The surface that this nanobody covers on the bacterial small ribosomal subunit protein bS6 is made of one face of a helix, a short loop and the strand that follows. It offers nonpolar side chains, exposed backbone and two prominent glutamates. All structures and outcomes described here are computed predictions that no experiment has verified.

Target sequence: MNECVKACPWEGVRTLAKRQYEAILILNPNVTEEELGTVQERVLNQIAVRGGEVSRVDTWGRRRMFYPIKHSRDGHYVICHFVADAPAIKLIENNWRITDGLLRHLVVRLGDA

Starting nanobody: QVQLVETGGGLVQPGGSLRLSCTASGFTIIYRAQNWVRQAPGKGLEWLSGISGWKGTISYADSVKGRFTISRDNAKNTLYLQMNSLQPDDTAVYFCARSNSLRIPPDLSEFDYWGQGTQVTVSS

Structure prediction before any mutation:
Amino acid sequence: MNECVKACPWEGVRTLAKRQYEAILILNPNVTEEELGTVQERVLNQIAVRGGEVSRVDTWGRRRMFYPIKHSRDGHYVICHFVADAPAIKLIENNWRITDGLLRHLVVRLGDA
Amino acid sequence: QVQLVETGGGLVQPGGSLRLSCTASGFTIIYRAQNWVRQAPGKGLEWLSGISGWKGTISYADSVKGRFTISRDNAKNTLYLQMNSLQPDDTAVYFCARSNSLRIPPDLSEFDYWGQGTQVTVSS
């Protein structure tokens, strides 16, 4: 058995500083209110499980998309502010890419936390 | 700093009621699941109830279902536990605990912050 039996060097590595981020999340608007809430919960949960701390969520509601995706001309816009380690952002975005009901995401770094 | 502070414990007679409060600071409670857990003298930890982050889906342990009610006041960043029909075997230290996610987990190892607890004593 030549495999590493202990944690690899990359496990447990943490950045020294947290950063403040804004995420613009565009959800599929053509679902029930209950389904929309479930997708919102799933999206926010991806921040939490990566150690992120959400401070604000603004729901802008249904708006026309500047560039429609597939047959959807509208999106449900959610703006989220959170603090996270910089390495966590890539992991969060990877999970968002495969999240059903999330049409588009854009993350902007606002500054140091 | 993330902190949870329980208040509202005390001595109550059998059949009585108490309302516990848990005030959170350093985070906003709707973005994590919140839970109540108790530890009776000489016993292990017993999960009682939780409320999920964001949606606020509520769950109860069978032992307290119908007698206890969990709620939260997001404006006050405070979690509550209304306890009715208290009996001597409800005597315990009651803790509020935050999940590491928005979901109520199946197991207590996923709670990342705990309050100091508040004593509830049910006796004649």

Numbering runs sequentially along each chain, without an antibody scheme. In the starting design, the binder's Tyr31 lies along the target strand, while its Arg32 and Arg98 form salt bridges with target Glu53. The binder's Trp54, Lys55, Leu102 and Arg103 meet the helix around target Glu41. Each design is made from the best design so far and compared with it.

The sequence containing G53L is predicted to bind the target far more loosely. Binder Gly53, in CDR2, only grazes target Glu41, and with leucine there the model cannot place the nanobody reliably. The loop may lack room for a large side chain, or may need a backbone shape that glycine allows.

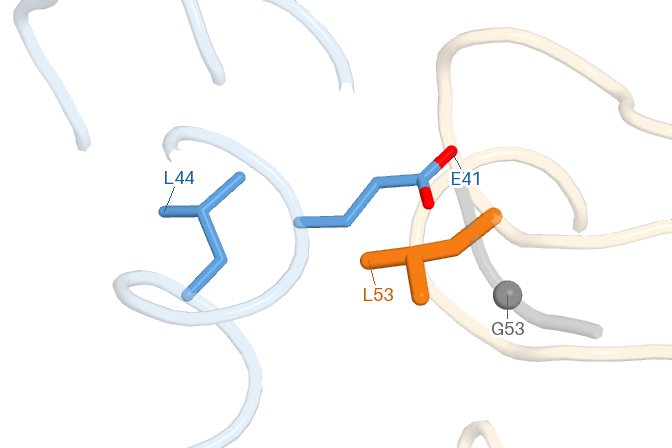
G53L beside target Glu41 and Leu44, with the old side chain in gray, the new one in orange and target residues in blue. In every panel, a dashed line is a polar contact in that particular model; the text follows the consensus of the predictions, so the two can differ.

Given Y31T, the model expects greatly diminished binding. Tyr31, in CDR1, rests against target Val54, Ser55, Arg56 and Val57 and hydrogen-bonds to the Val57 backbone. The threonine variant has no dependable bound arrangement. Threonine keeps a hydroxyl, but is probably too short to reach that backbone or cover the strand.

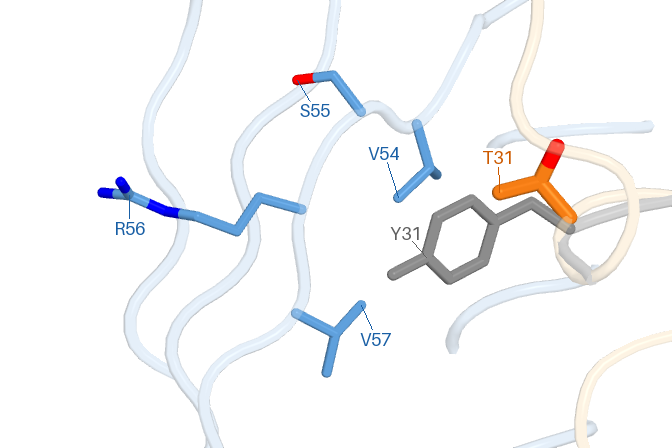
Y31T laid onto the earlier pose, with target Val54, Ser55, Arg56 and Val57.

The predicted effect of R32H with R103Q is to reduce binding sharply. Arg32, in CDR1, contacts target Ala48, bonds to the Gly52 backbone and pairs with Glu53, while Arg103, in CDR3, pairs with target Glu41. With two shorter, largely neutral replacements, the binder's position becomes uncertain. Lost salt bridges are a plausible cause, though the edits cannot be judged separately.

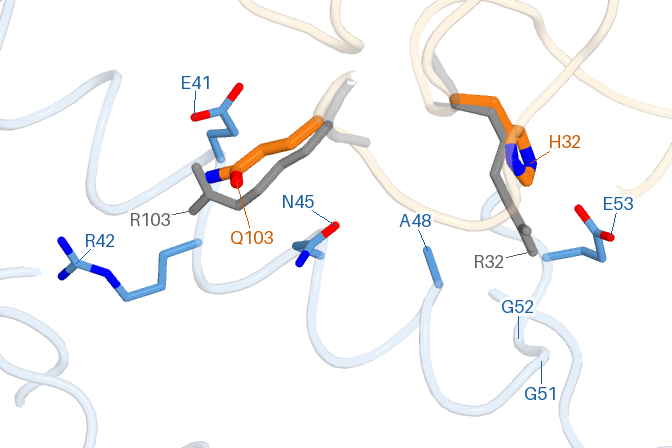
R32H and R103Q laid onto the earlier pose, near target Glu41, Arg42, Ala48 and Glu53.

The model estimates that K55E greatly weakens binding. Lys55, in CDR2, hydrogen-bonds to target Thr38 and leans on Glu41, and no convincing complex emerges after the edit. A new negative charge beside target Glu41 would likely be repelled.

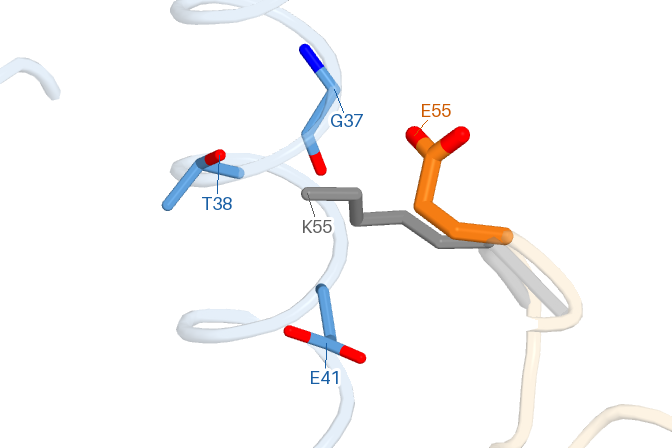
K55E laid onto the earlier pose, with target Gly37, Thr38 and Glu41.

Under R32E and S101T, computed binding is far worse. The first edit puts an acid where binder Arg32 pairs with target Glu53, and the second enlarges Ser101, a CDR3 residue that brushes target Asn45, Ala48 and Val49. The variant cannot be positioned with confidence. Charge reversal is the likelier explanation, but it is not tested alone.

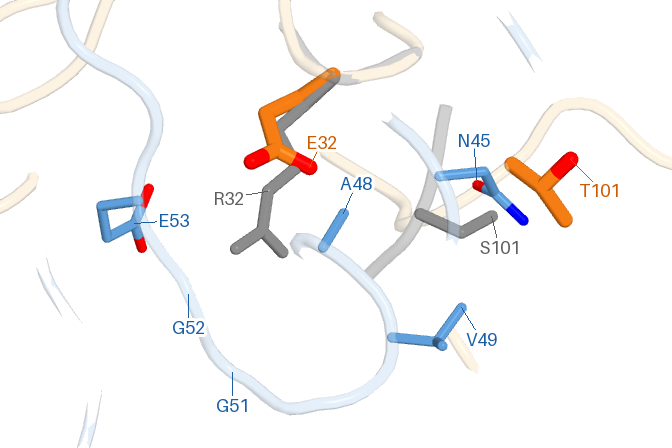
R32E and S101T laid onto the earlier pose, near target Asn45, Ala48, Val49 and Glu53.

The sequence containing R98N and S101T is expected to bind much more loosely. Arg98, in CDR3, supplies the other salt bridge to target Glu53, which a short, neutral asparagine cannot replace, and the model settles on no clear placement. This suggests that Glu53 favors having both arginines, although S101T, shared with the previous design, could contribute to both losses.

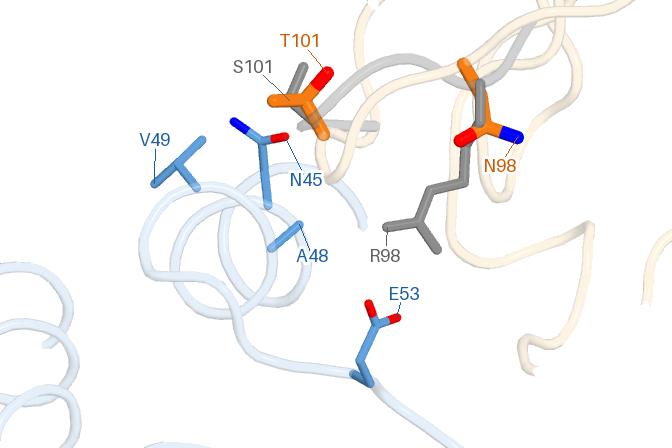
R98N and S101T laid onto the earlier pose, with target Asn45, Ala48, Val49 and Glu53.

Given S52H and G53Y, the model expects much poorer binding. Both small CDR2 residues lightly touch target Glu41, and exchanging them for rings leaves no trustworthy complex. As with G53L, crowding or a distorted loop is a reasonable inference. The starting nanobody remains the best design so far.

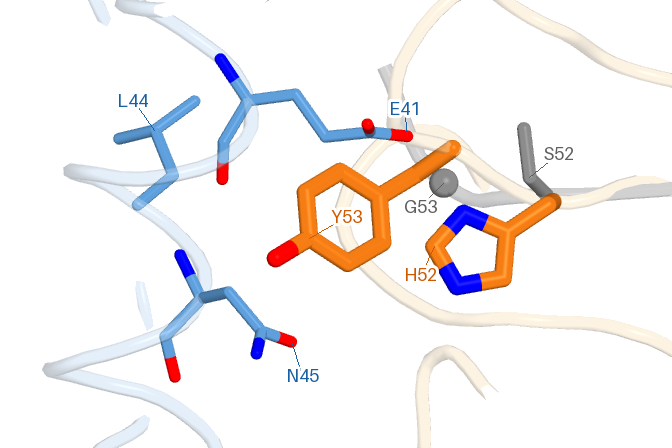
S52H and G53Y laid onto the earlier pose, with target Glu41, Leu44 and Asn45.

The predicted effect of F27N with R103L is to improve binding, and both edits are carried forward. Binder Arg103 pairs with target Glu41 but also sits near the positive charge of target Arg42. Leu103 instead rests against Glu41, and binder Ser52 gains a hydrogen bond to that glutamate. Relief from repulsion may outweigh the lost salt bridge. In CDR1, Phe27 skims target Glu53, whereas Asn27 makes no lasting contact. The contacts point toward R103L, but neither edit is isolated.

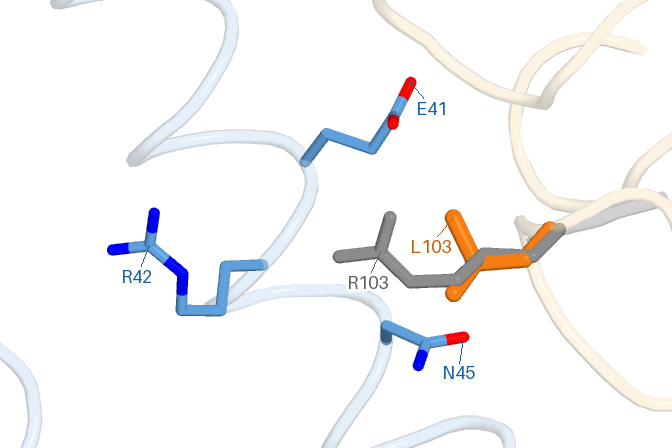
R103L with target Glu41, Arg42 and Asn45.

The model estimates that N27F with I30E boosts binding, making this the best design so far. The restored Phe27 again skims target Glu53, and binder position 30, also in CDR1, has no steady contact as either isoleucine or glutamate. Elsewhere, binder Arg32 gains a hydrogen bond to the target Ala48 backbone, and Ser52 loses its bond to target Glu41. Binder Trp54 picks up target Gly37 while giving up Val57 and a hydrogen bond to Gln40. These mixed shifts do not explain the gain. The edits now carried relative to the start are I30E and R103L.

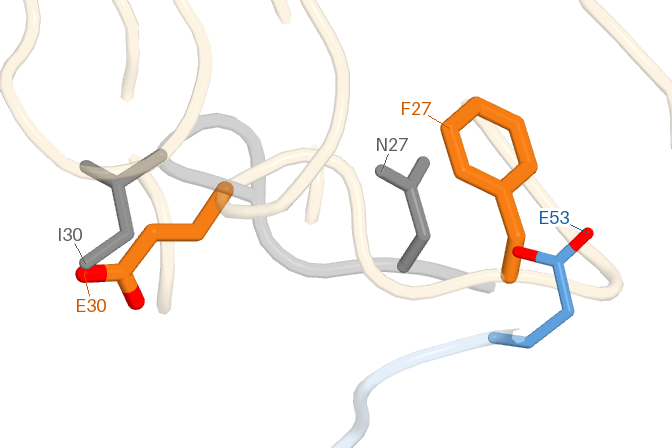
N27F and I30E with target Glu53.

Under W54T and L103S, modelled binding is far worse. Trp54, in CDR2, spreads over target Gly37, Gln40, Glu41 and Leu44, whereas Thr54 offers only a hydrogen bond to Glu41. Binder Ser103 gives up leucine's contact with Glu41 and merely grazes target Asn45, and Lys55 comes away from target Gly37. Together, the edits suggest that a polar bond is poor compensation for broad coverage of the helix.

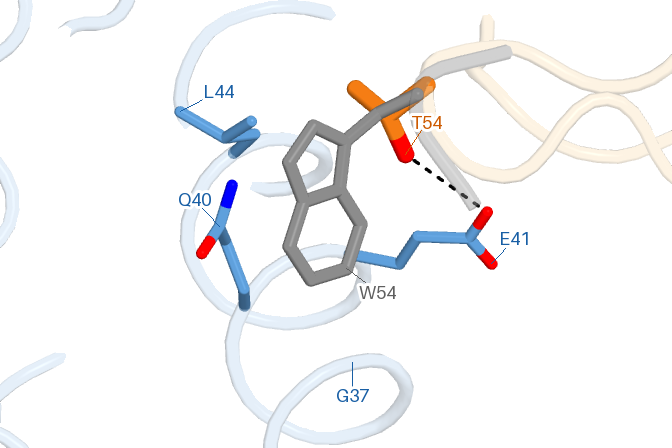
W54T with target Gly37, Gln40, Glu41 and Leu44.

The sequence containing Y31L and N100E is predicted to bind far more loosely. Leucine lacks the flat ring and hydroxyl that binder Tyr31 presents to the strand. Asn100, in CDR3, lies at the edge of target Ala48 and Val49, a nonpolar spot that may suit a charge poorly. The resulting complex is too uncertain to read, and either edit could be responsible.

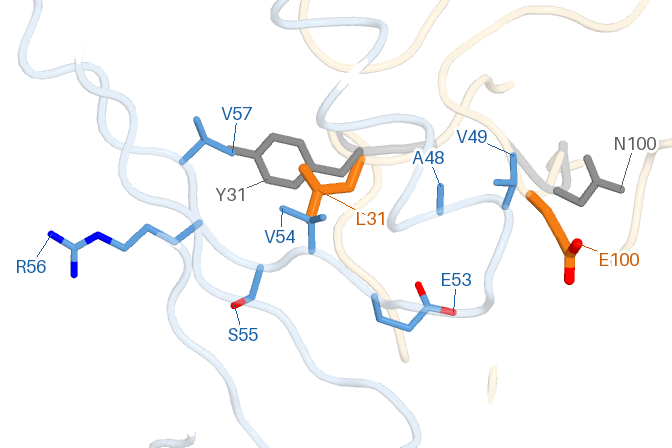
Y31L and N100E laid onto the earlier pose, with target Ala48, Val49 and Glu53 through Val57.

Given K55L and S101N, the model expects essentially unaltered binding, and neither edit is kept. Binder Leu55 lies against target Gly37 and Glu41 just as lysine does, and Asn101 keeps serine's faint contacts with the helix. Nearby, binder Trp54 trades target Gly37 for Val57, Leu103 reaches target Asn45, and Arg32 loses its bond to the target Ala48 backbone. Position 55 therefore seems not to need a positive charge, which supports repulsion as the trouble with K55E.

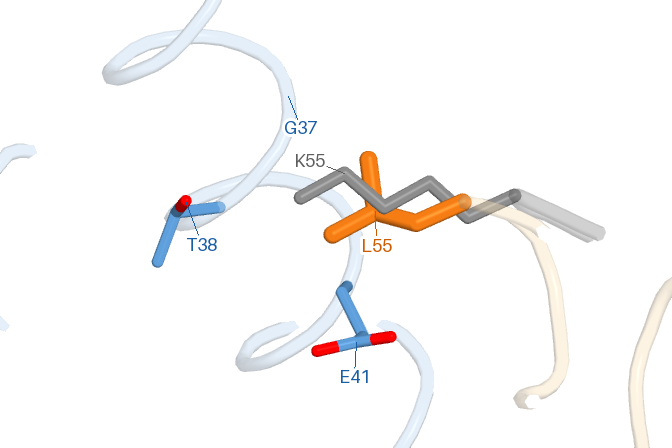
K55L with target Gly37, Thr38 and Glu41.

The predicted effect of T28D with W54L is a steep drop in binding. Thr28, in CDR1, has only glancing contact with target Val54 and Ser55, while binder Trp54 covers much of the helix face. The variant finds no reliable seat on the target. Leucine may be too small to stand in for tryptophan despite being hydrophobic, though the new aspartate could also matter.

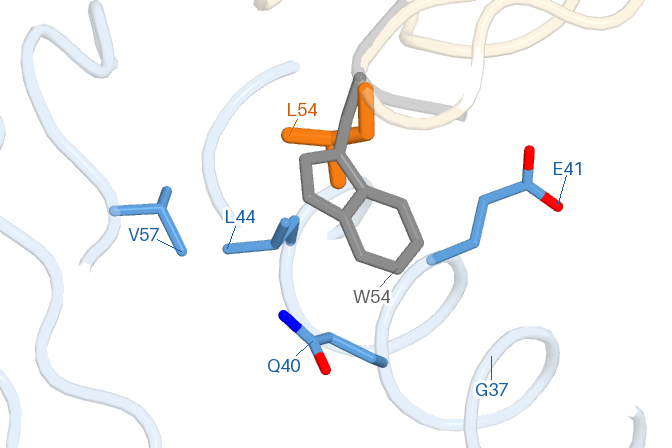
W54L laid onto the earlier pose, with target Gly37, Gln40, Glu41, Leu44 and Val57.

The model estimates that Y31M greatly diminishes binding. Of the strand residues that binder Tyr31 covers, Met31 retains only target Val54, and the hydrogen bond to the Val57 backbone is gone. Binder Thr28 and Ser52 gain hydrogen bonds to the target Val54 backbone and Glu41, respectively, while Trp54 shifts from target Gly37 to Val57 and Leu103 leaves target Glu41. Like Y31T, this single edit suggests that the strand favors tyrosine's combination of a broad ring and hydrogen bonding.

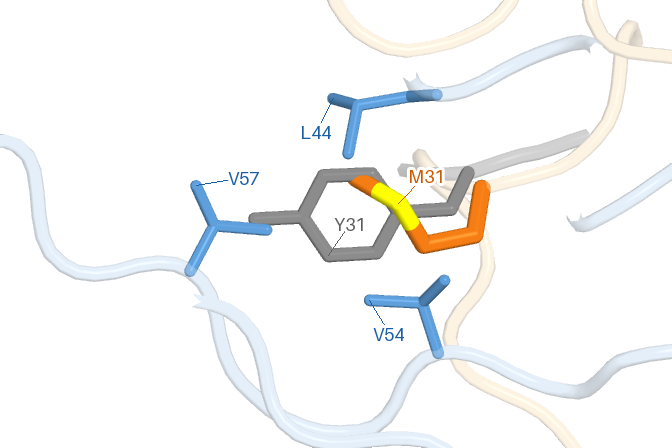
Y31M with the old binder laid onto the new pose, beside target Leu44, Val54 and Val57.

Under T28H and W54K, expected binding is much worse. Histidine replaces a threonine on the fringe of the target strand, lysine replaces the tryptophan on the helix, and the model can no longer locate the binder with confidence. Lysine could in principle pair with target Glu41, but lacks the wide ring surface. Every replacement of binder Trp54 fares badly, although each comes with a second edit.

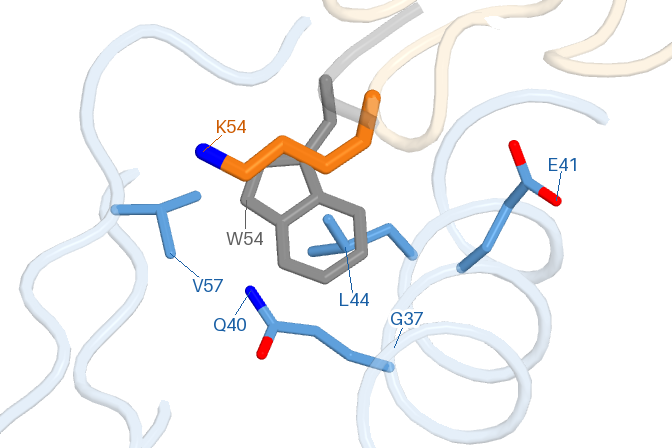
W54K with target Gly37, Gln40, Glu41, Leu44 and Val57.

The sequence containing R32S and N100D is computed to bind much more weakly. Binder Arg32 bonds to the backbones of target Ala48 and Gly52 and pairs with Glu53, and serine has neither the reach nor the charge to do the same. Binder Asp100 adds an acid where asparagine brushes target Ala48 and Val49. No well-defined complex results, plausibly because both edits make the binder less welcoming to Glu53.

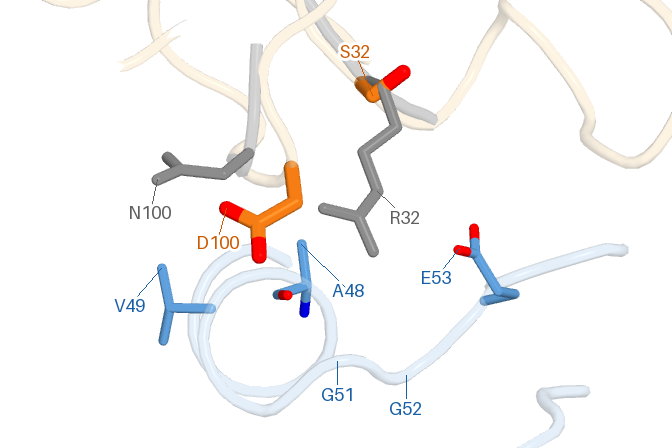
R32S and N100D laid onto the earlier pose, near target Ala48, Val49, Gly52 and Glu53.

Given P105T, the model expects improved binding, and the edit is kept. Neither proline nor threonine at this CDR3 position makes sustained contact with the target, but binder Leu103 now also rests on target Asn45. Removing proline's backbone constraint may let the loop fit the helix more closely.

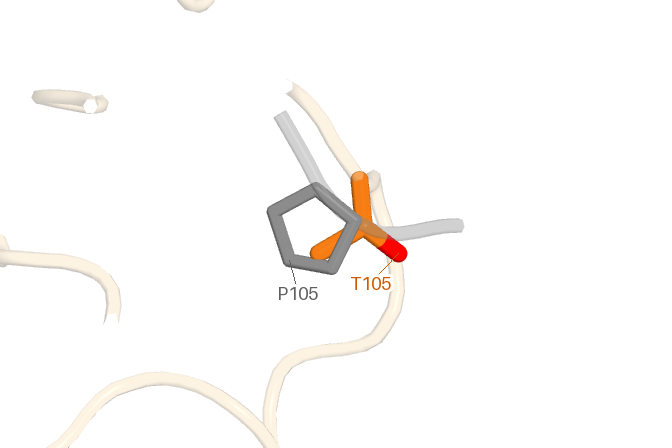
P105T, with no target residue close enough to be drawn.

The best design overall carries I30E, R103L and P105T, and is predicted to bind far better than the start, with a confidently modelled interface.

Final nanobody: QVQLVETGGGLVQPGGSLRLSCTASGFTIEYRAQNWVRQAPGKGLEWLSGISGWKGTISYADSVKGRFTISRDNAKNTLYLQMNSLQPDDTAVYFCARSNSLLITPDLSEFDYWGQGTQVTVSS

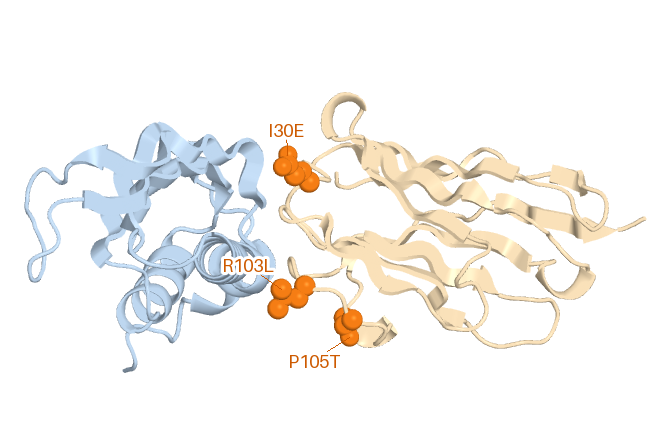
The whole final complex, with the target in pale blue, the binder in pale orange and the side chains that differ from the start as orange spheres.

The predictions favor a binder that holds both the strand and the helix. On the strand side, they favor tyrosine at binder position 31, to cover target Val54 through Val57 and bond to the backbone, and arginines at 32 and 98 to pair with target Glu53. On the helix, they favor a large aromatic at binder position 54, with Leu102 against target Leu44 and Asn45 and Leu103 against target Glu41 and Asn45. The case for Tyr31 rests on single edits, that for Leu102 on contacts alone, and the others on paired edits. Binder position 55 appears to accept lysine or leucine, and position 105 does better with threonine than proline.

The predictions disfavor bulk at binder positions 52 and 53, smaller side chains in place of Tyr31 or Trp54, and acids facing target Glu41 or Glu53. A positive charge aimed at Glu41 from binder position 103 also deserves caution, because target Arg42 lies next to it.